Biochemist: A phenylalanine sits on a strand in the middle of this site, with methionines and glutamates nearby. The target is a bacterial HTH asnC-type domain-containing protein, and the design is a 65-residue minibinder.

Target: MTQGAHKLDRFDRAILARYQSNTRLVAEEIGAAVGLSAASVQRRIKQLRDGGVIREEIARLDGPALGFALTCIVTVDIDYERAEHINRFKQRMLALPNVQQCYYVTGQWDFILVVTARDMQEYERFTEAALMNDTNVRSFSTHVVMDCAKTGFALPISAQADCR

Starting binder: SKNITREEAVEIAEEALSELPEGSEEWKRVKKVLDAISGFPERSKRAQLVISESNLRNFIKEVKQ

Structure prediction before any mutation:
């Protein structure tokens, strides 16, 4: 049994606008801000989780404080670009903890990676195992991040529901 | 802007460090970049370190403000 498409109303959007920034907010606080009872907020958040609009709830960590001082943006160019080769590369990147993000992109390069490491020695071991030893990787370019000016996933959610 | 070699980037970063109080927050920001670029292994044309001169110099200028 499948449900039809879940339609978000203005209250769902207002809840998400706040909740995406702090999942520790209690339902009463959110309710006071958006004009709903705590019970209604709790029910709506559960529905948003069950429906997959809330995909995960995780902590954002300060990498440098944990010794992860290095972030690199990596552009990757591969030789064979059929669907099976693309999927194979994606699956390999999914399995590698140093790869924080992996994007299959339109443009000059095939993939863009966000890679975290403690230092350049760890980064080199990562690239050797993950990229240099992959015979389908034609080349990759490393861009050392000098400043993480903004690194969030927040969405600019409008409170107004979609209407005609 | 033009890409520069690792050696050229190291020279630019080292000059900037010499102008900053050692251990200051400004010094640490530049030192971190220097450590990353100087630690990059030279091994293959397939693996490039990309450094824009203007981006590096602009970063240094911003740090000094």
């Amino acid at each position: 049994m499948t449900q039809g498409a879940h339609k978000l109303d203005r209250f769902d959007r207002a809840i998400l606008a706040r909740y995406q920034s702090n999942t520790r907010l209690v339902a009463e606080e959110i309710g006071a801000a958006v004009g709903l009872s705590a019970a209604s907020v709790q029910r709506r958040i559960k529905q948003l989780r069950d429906g997959g609009v809330i995909r995960e709830e995780i902590a954002r960590l300060d990498g440098p404080a944990l010794g992860f001082a290095l972030t690199c943006i990596v552009t990757v160019d591969i030789d064979y670009e059929r669907a099976e080769h693309i999927n194979r590369f994606k699956q390999r990147m999914l399995a590698l903890p140093n790869v924080q993000q992996c994007y299959y992109v339109t443009g000059q390069w095939d993939f863009i990676l966000v890679v975290t490491a403690r230092d350049m020695q760890e980064y080199e071991r990562f690239t050797e195992a993950a990229l240099m030893n992959d015979t389908n990787v034609r080349s990759f370019s490393t861009h050392v991040v000098m400043d993480c000016a903004k690194t969030g996933f927040a969405l600019p959610i409008s409170a107004q529901a979609d209407c005609r | 802007s033009k890409n520069i070699t690792r050696e050229e980037a190291v020279e630019i970063a080292e000059e900037a460090l010499s102008e900053l109080p050692e251990g200051s927050e400004e010094w640490k920001r530049v030192k971190k970049v220097l450590d990353a670029i100087s630690g990059f292994p030279e091994r293959s044309k397939r693996a490039q370190l990309v450094i824009s001169e203007s981006n590096l110099r602009n970063f240094i200028k911003e740090v000094k403000q």

How do they meet?

Structural biologist: Every structure and binding effect here is inferred by computation, not observed. The binder's strand pairs with the target's at Phe140 and Thr142, while the preceding binder loop and two helices contact the surrounding surface. Each variant is compared with the parent, meaning the best design so far.

Biochemist: Binder Ala47, on the strand, rests against target Phe140. Would the A47G variant be expected to bind less well than the parent?

Structural biologist: Yes, weaker binding is predicted. Glycine only grazes Phe140, and binder Arg46 loses a hydrogen bond to the backbone of target Arg138. Removing the methyl probably costs packing and loosens the strand.

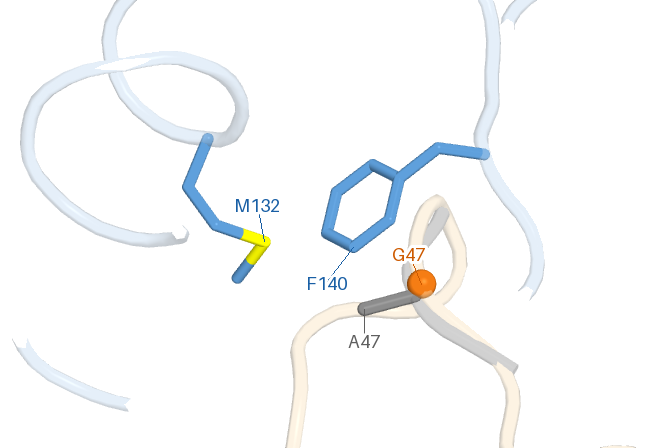
A47G beside Met132 and Phe140, with the old side chain gray, the new one orange and target residues blue. Here and below, any dashes link polar atoms that lie close in one sampled model; the text goes by what most predictions agree on, which may be fewer bonds.

Biochemist: Glu62, in the binder's third helix, lies near another negative charge, target Asp147. How does E62R look for binding?

Structural biologist: Unremarkable, with predicted binding about unchanged. The like-charge pairing goes, but arginine finds no lasting partner, so that repulsion probably matters little.

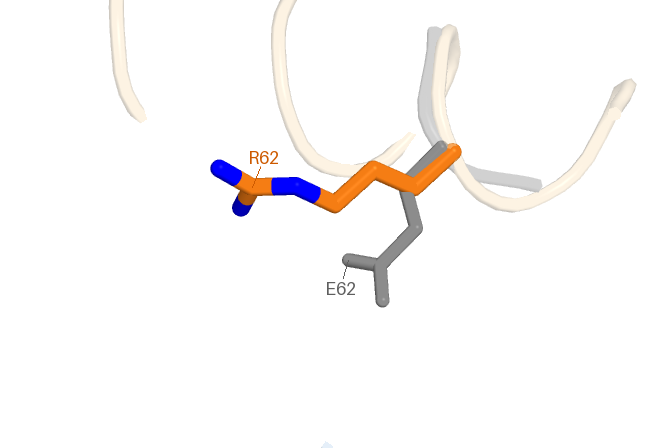
E62R, with no target residue close enough to draw.

Biochemist: Phe40, in the binder's loop, lies against target Met120 and Thr142. Does F40Y weaken binding?

Structural biologist: No, it is predicted to strengthen it, and this variant becomes the parent. Tyrosine touches the same residues, while binder Arg46 loses a hydrogen bond to the backbone of target Asp134. The hydroxyl may suit a partly polar setting, but the contacts don't explain the gain.

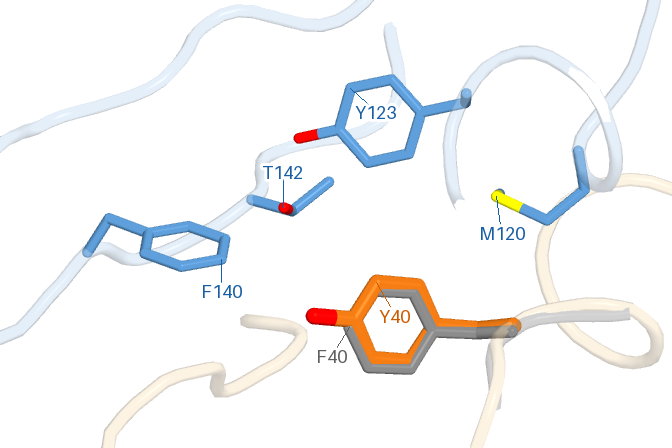
F40Y among target Met120, Tyr123, Phe140 and Thr142.

Biochemist: Binder Arg43, in the same loop, now hydrogen-bonds to target Thr127 and forms a salt bridge with Glu128. Is binding lower or higher after R43Y?

Structural biologist: Neither; it is computed to be essentially the same. Tyrosine leans on target Met132 instead. Either that compensates, or the polar contacts are worth little. The parent keeps arginine.

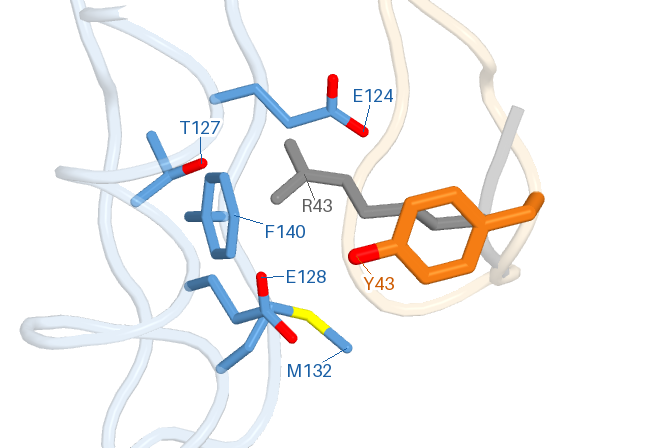
R43Y near target Glu124, Thr127, Glu128, Met132 and Phe140.

Biochemist: With Tyr40 in place, binder Ala47 still meets target Phe140. Is A47G predicted to bind less well than this parent?

Structural biologist: Yes, weaker binding is expected again. Glycine gives up most of the Phe140 contact. Binder Tyr40 gains packing with target Tyr123 and a hydrogen bond to Thr142, but these apparently cannot replace the methyl.

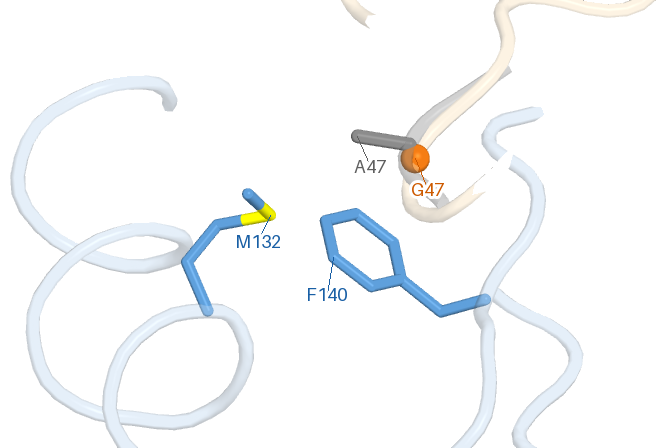
A47G beside target Met132 and Phe140.

Biochemist: Binder Tyr40 sits against target Met120 and Thr142. How does Y40W look?

Structural biologist: Poor; modelled binding deteriorates. Tryptophan keeps both contacts and adds target Tyr123, so lost contacts are not the explanation. The larger ring may simply fit less comfortably.

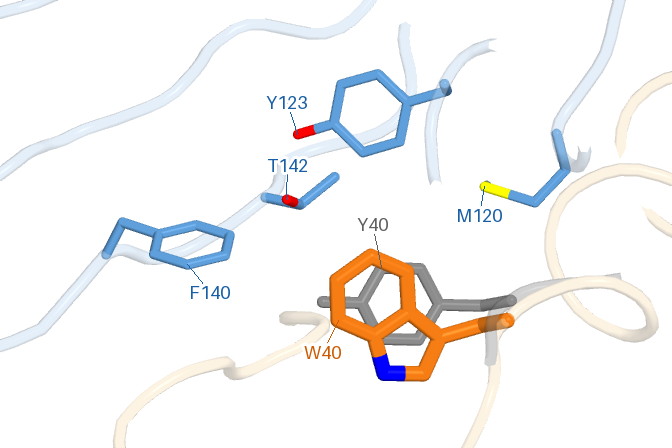
Y40W among target Met120, Tyr123, Phe140 and Thr142.

Biochemist: In this parent, the binder's helical Glu62 has no persistent target contact. Does E62R weaken binding here?

Structural biologist: No, predicted binding looks unaffected. Arginine also stays unengaged, suggesting that this position lies outside the working interface.

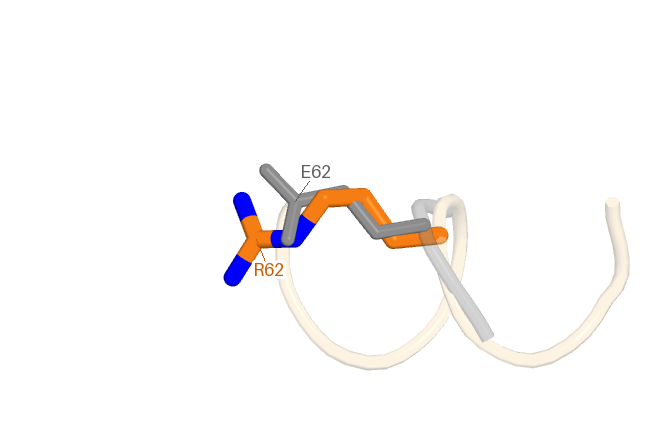
E62R, with no target residue within drawing range.

Biochemist: R43S shortens the binder loop side chain that reaches target Thr127 and Glu128. Is binding lower or higher?

Structural biologist: Neither, according to the prediction. Serine holds no steady contact, while binder Tyr40 picks up target Tyr123 and binder Arg46 regains the backbone of target Asp134. The salt bridge seems dispensable, perhaps because water competes for those charges.

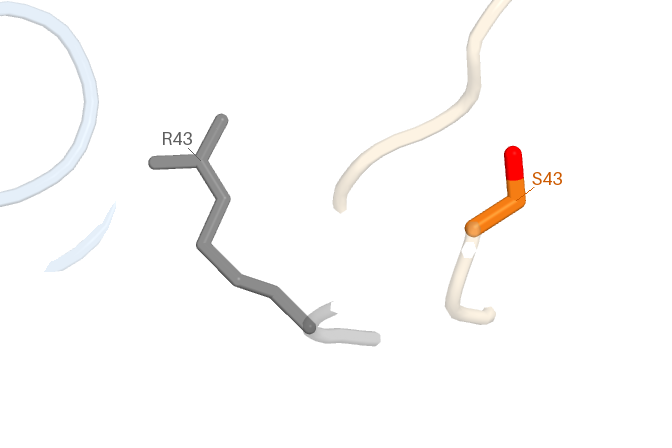
R43S, with the old binder laid onto the new pose and no target residue near enough to draw.

Biochemist: Val50, on the binder's strand, pairs its backbone with target Thr142 and touches His143. Would the V50K variant be expected to bind less well?

Structural biologist: Yes, that is the prediction. Lysine keeps both interactions and also reaches target Ser141, so the contacts offer no clear cause. Valine's branched side chain favors strand geometry, and a flexible lysine may support it less well.

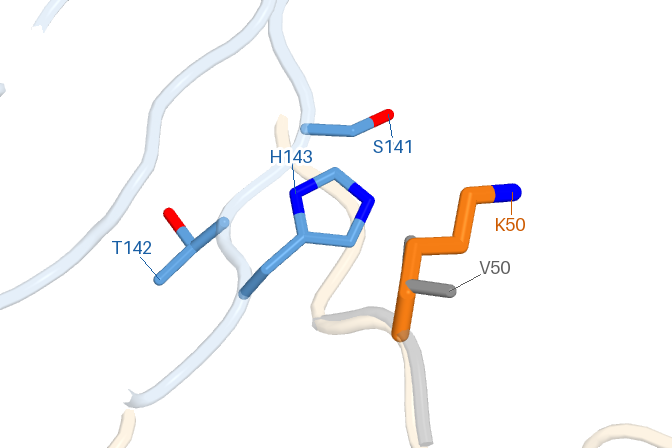
V50K alongside target Ser141, Thr142 and His143.

Biochemist: A47V enlarges the binder strand residue facing target Phe140. How does that look for binding?

Structural biologist: Very poor; predicted binding deteriorates sharply. No reliable bound arrangement emerges, so I can't describe new contacts. Valine plausibly needs more room than this spot offers.

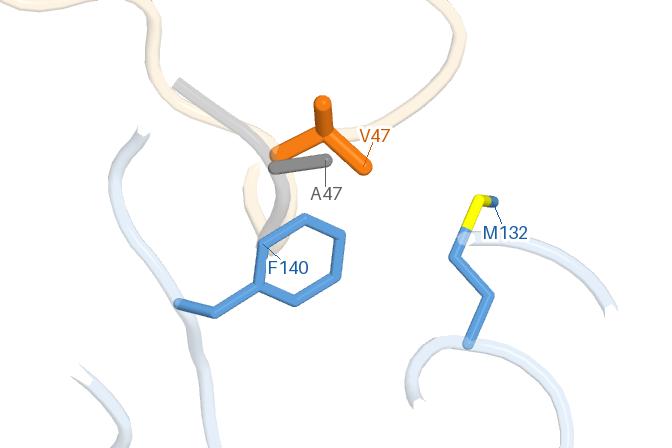
A47V with target Met132 and Phe140.

Biochemist: Phe59, in the binder's third helix, presses against target Met146. Does F59A weaken binding?

Structural biologist: Yes, greatly, in the model. Alanine no longer reaches the target, and binder Ala36 loses contact with target Val144. Aromatic rings pack well with methionine, and this one may also brace the binder's helices.

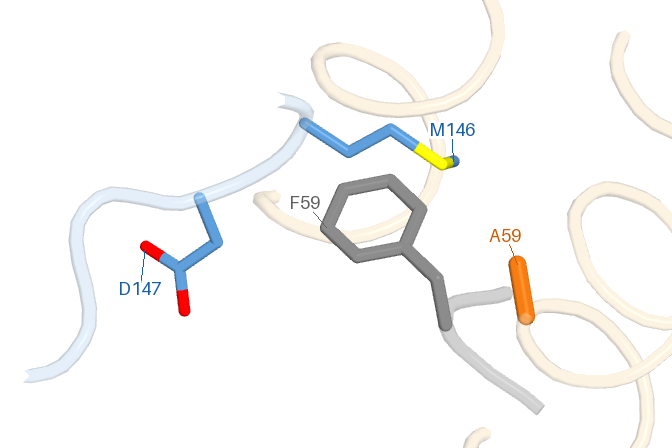
F59A near target Met146 and Asp147.

Biochemist: Arg46, in the binder's loop, hydrogen-bonds to the target backbone at Met132, Val137 and Arg138, and its own backbone pairs with Phe140. Is binding lower or higher after R46V?

Structural biologist: Much lower, as computed. Valine keeps the backbone pairing and touches target Ser139, but the other hydrogen bonds vanish, as does binder Arg43's salt bridge. Arginine probably anchors the loop by donating to several backbone carbonyls, which valine's side chain cannot do.

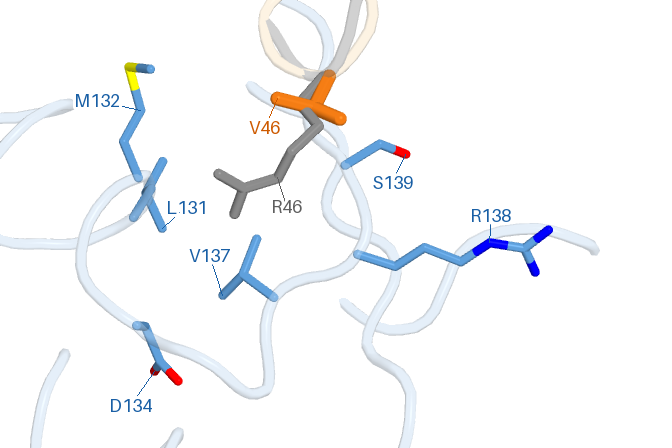
R46V among target Leu131, Met132, Asp134, Val137, Arg138 and Ser139.

Biochemist: A47K puts a long, charged side chain where the binder's alanine meets target Phe140. Is this variant expected to bind less well?

Structural biologist: Yes, far weaker binding is expected, even though lysine forms salt bridges with target Glu124 and Glu128 and touches Met132 and Phe140. Binder Arg43 loses both its partners, and Arg46 loses its bond to target Arg138. Accommodating lysine seems to disturb the neighboring loop.

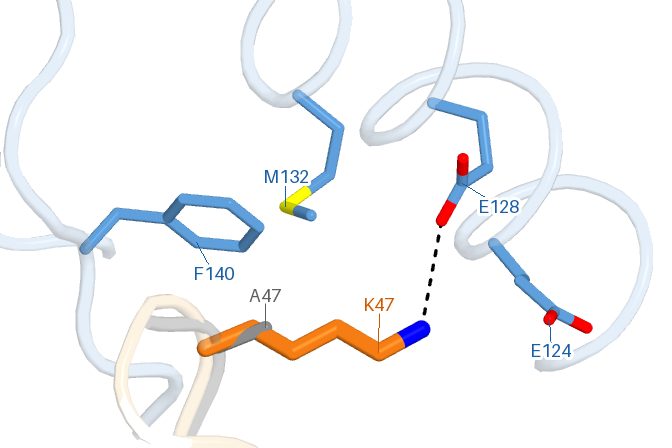
A47K with target Glu124, Glu128, Met132 and Phe140.

Biochemist: Leu49, within the binder's strand, rests on target Thr142. How does L49P look?

Structural biologist: Very poor; computed binding falls steeply, and the binder cannot be placed with confidence. Proline lacks an amide hydrogen and restricts the backbone, so it likely distorts the pairing strand.

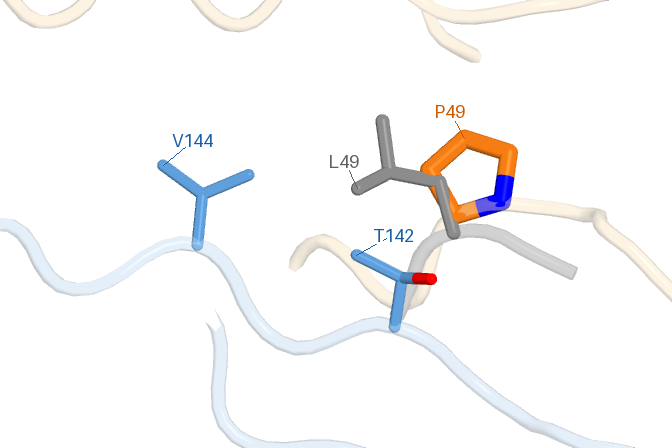
L49P beside target Thr142 and Val144.

Biochemist: Pro41, in the binder's loop, contacts target Met120 and Glu124. Does P41K weaken binding?

Structural biologist: No, it is predicted to strengthen it, so the parent now carries F40Y+P41K. The backbones of binder Lys41 and Glu42 both hydrogen-bond to target Glu124, and binder Tyr40 trades target Thr142 for Glu124. Removing proline frees a backbone amide and may let the loop resettle. That apparently outweighs binder Arg43 losing its contacts and Glu42 approaching the like charge of target Glu128.

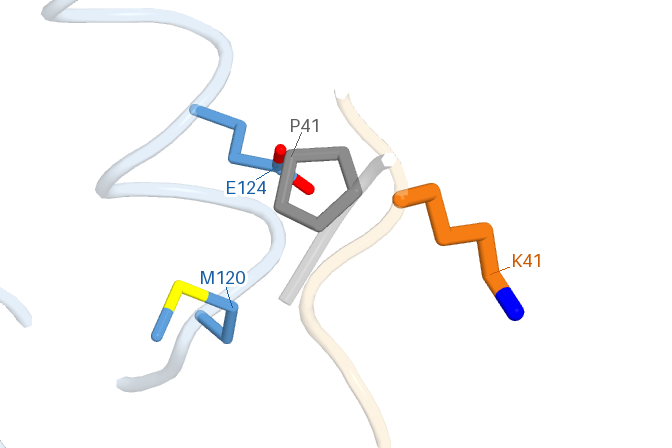
P41K beside target Met120 and Glu124.

Biochemist: Binder Arg46 now bonds to the target backbone at Met132, Asp134 and Val137, lies against Met132 and still pairs with Phe140. Is binding lower or higher after R46Y?

Structural biologist: Far lower, by prediction. Like valine, tyrosine retains the pairing and touches target Ser139 but loses the other bonds. The binder's loop contacts shift too: Glu42 leaves target Glu124, Ser44 leaves target Met132, and Arg43 regains its salt bridge. Bulk seems no substitute for arginine's hydrogen-bond donors.

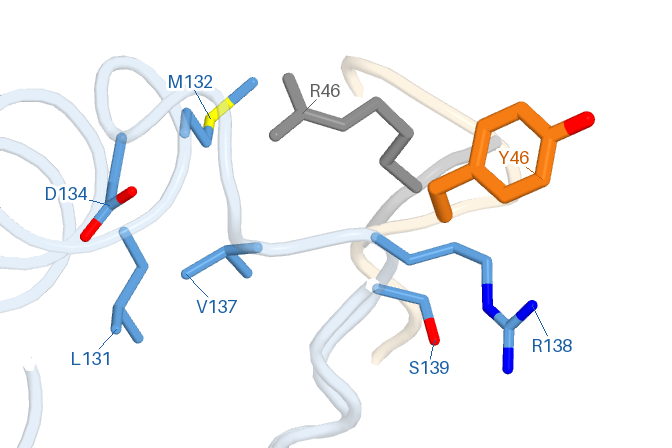
R46Y among target Leu131, Met132, Asp134, Val137, Arg138 and Ser139.

Biochemist: Leu56, in the binder's third helix, only brushes target Met146. Would L56A be expected to bind less well than the parent?

Structural biologist: Yes, much weaker binding is predicted. Alanine has no stable target contact, binder Ala36 comes away from target Val144, and binder Tyr40 from target Glu124. Such distant losses suggest that leucine supports the fold that presents the interface.

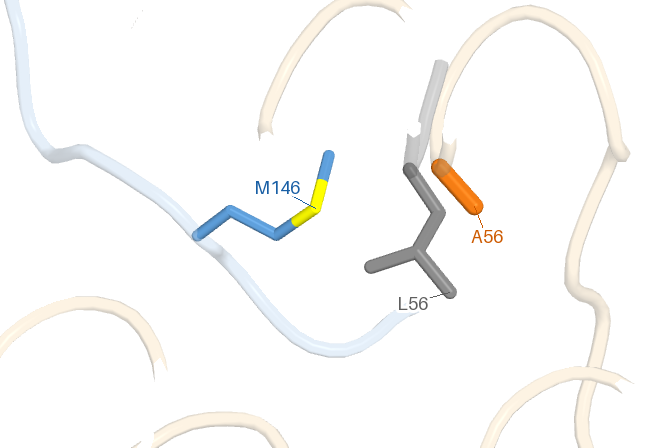
L56A near target Met146.

Biochemist: A47S adds a hydroxyl to the binder methyl lying against target Phe140. How does it look for binding?

Structural biologist: Very poor; modelled binding drops a long way. Serine still touches Phe140, but binder Glu42 and Ser44 lose their holds on target Glu124 and Met132, while binder Arg43's salt bridge returns. A hydroxyl is probably costly in this tight, nonpolar spot.

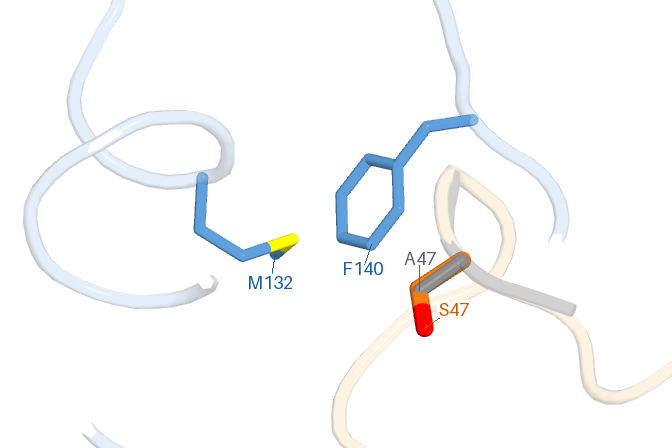
A47S beside target Met132 and Phe140.

Biochemist: Arg43, in the binder's loop, has no regular target partner in this parent. Does R43K weaken binding?

Structural biologist: No, computed binding looks unaffected, and the parent stays. Lysine makes no lasting contact either, consistent with a tolerant position.

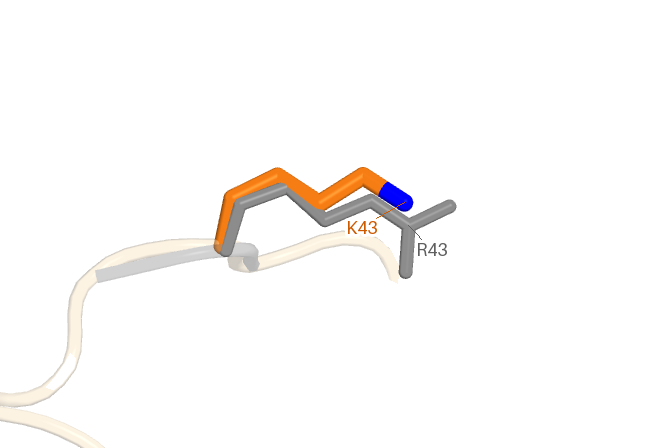
R43K, with no target residue close enough to show.

Biochemist: Which design comes out best overall?

Structural biologist: F40Y+P41K, which is predicted to bind far better than the starting design and has a confidently modelled interface.

Its sequence is: SKNITREEAVEIAEEALSELPEGSEEWKRVKKVLDAISGYKERSKRAQLVISESNLRNFIKEVKQ

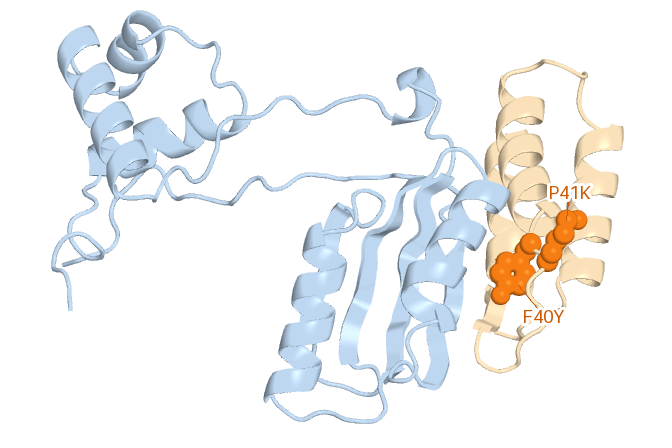
The final complex, with the target pale blue, the binder pale orange and the F40Y+P41K side chains as orange spheres.

Biochemist: So what does this target want from a binder?

Structural biologist: The predictions favor a strand that pairs through binder Gln48 and Val50 with target Phe140 and Thr142, without proline at 49 or lysine at 50. Facing Phe140, binder position 47 needs something small and nonpolar: alanine beats glycine, serine, valine and lysine. Just before it, Arg46 is favored for its hydrogen bonds to the target backbone around Met132, Asp134 and Val137.

In the binder's loop, the predictions prefer tyrosine at 40 to phenylalanine or tryptophan, and lysine at 41 to proline, probably because the backbone can then engage target Glu124. They also favor keeping the binder's large hydrophobic Leu56 and Phe59 near target Met146, rather than trimming them to alanine. Binder positions 43 and 62 tolerate the changes tried, and extra salt bridges are no reason to crowd the apparently snug fit at position 47.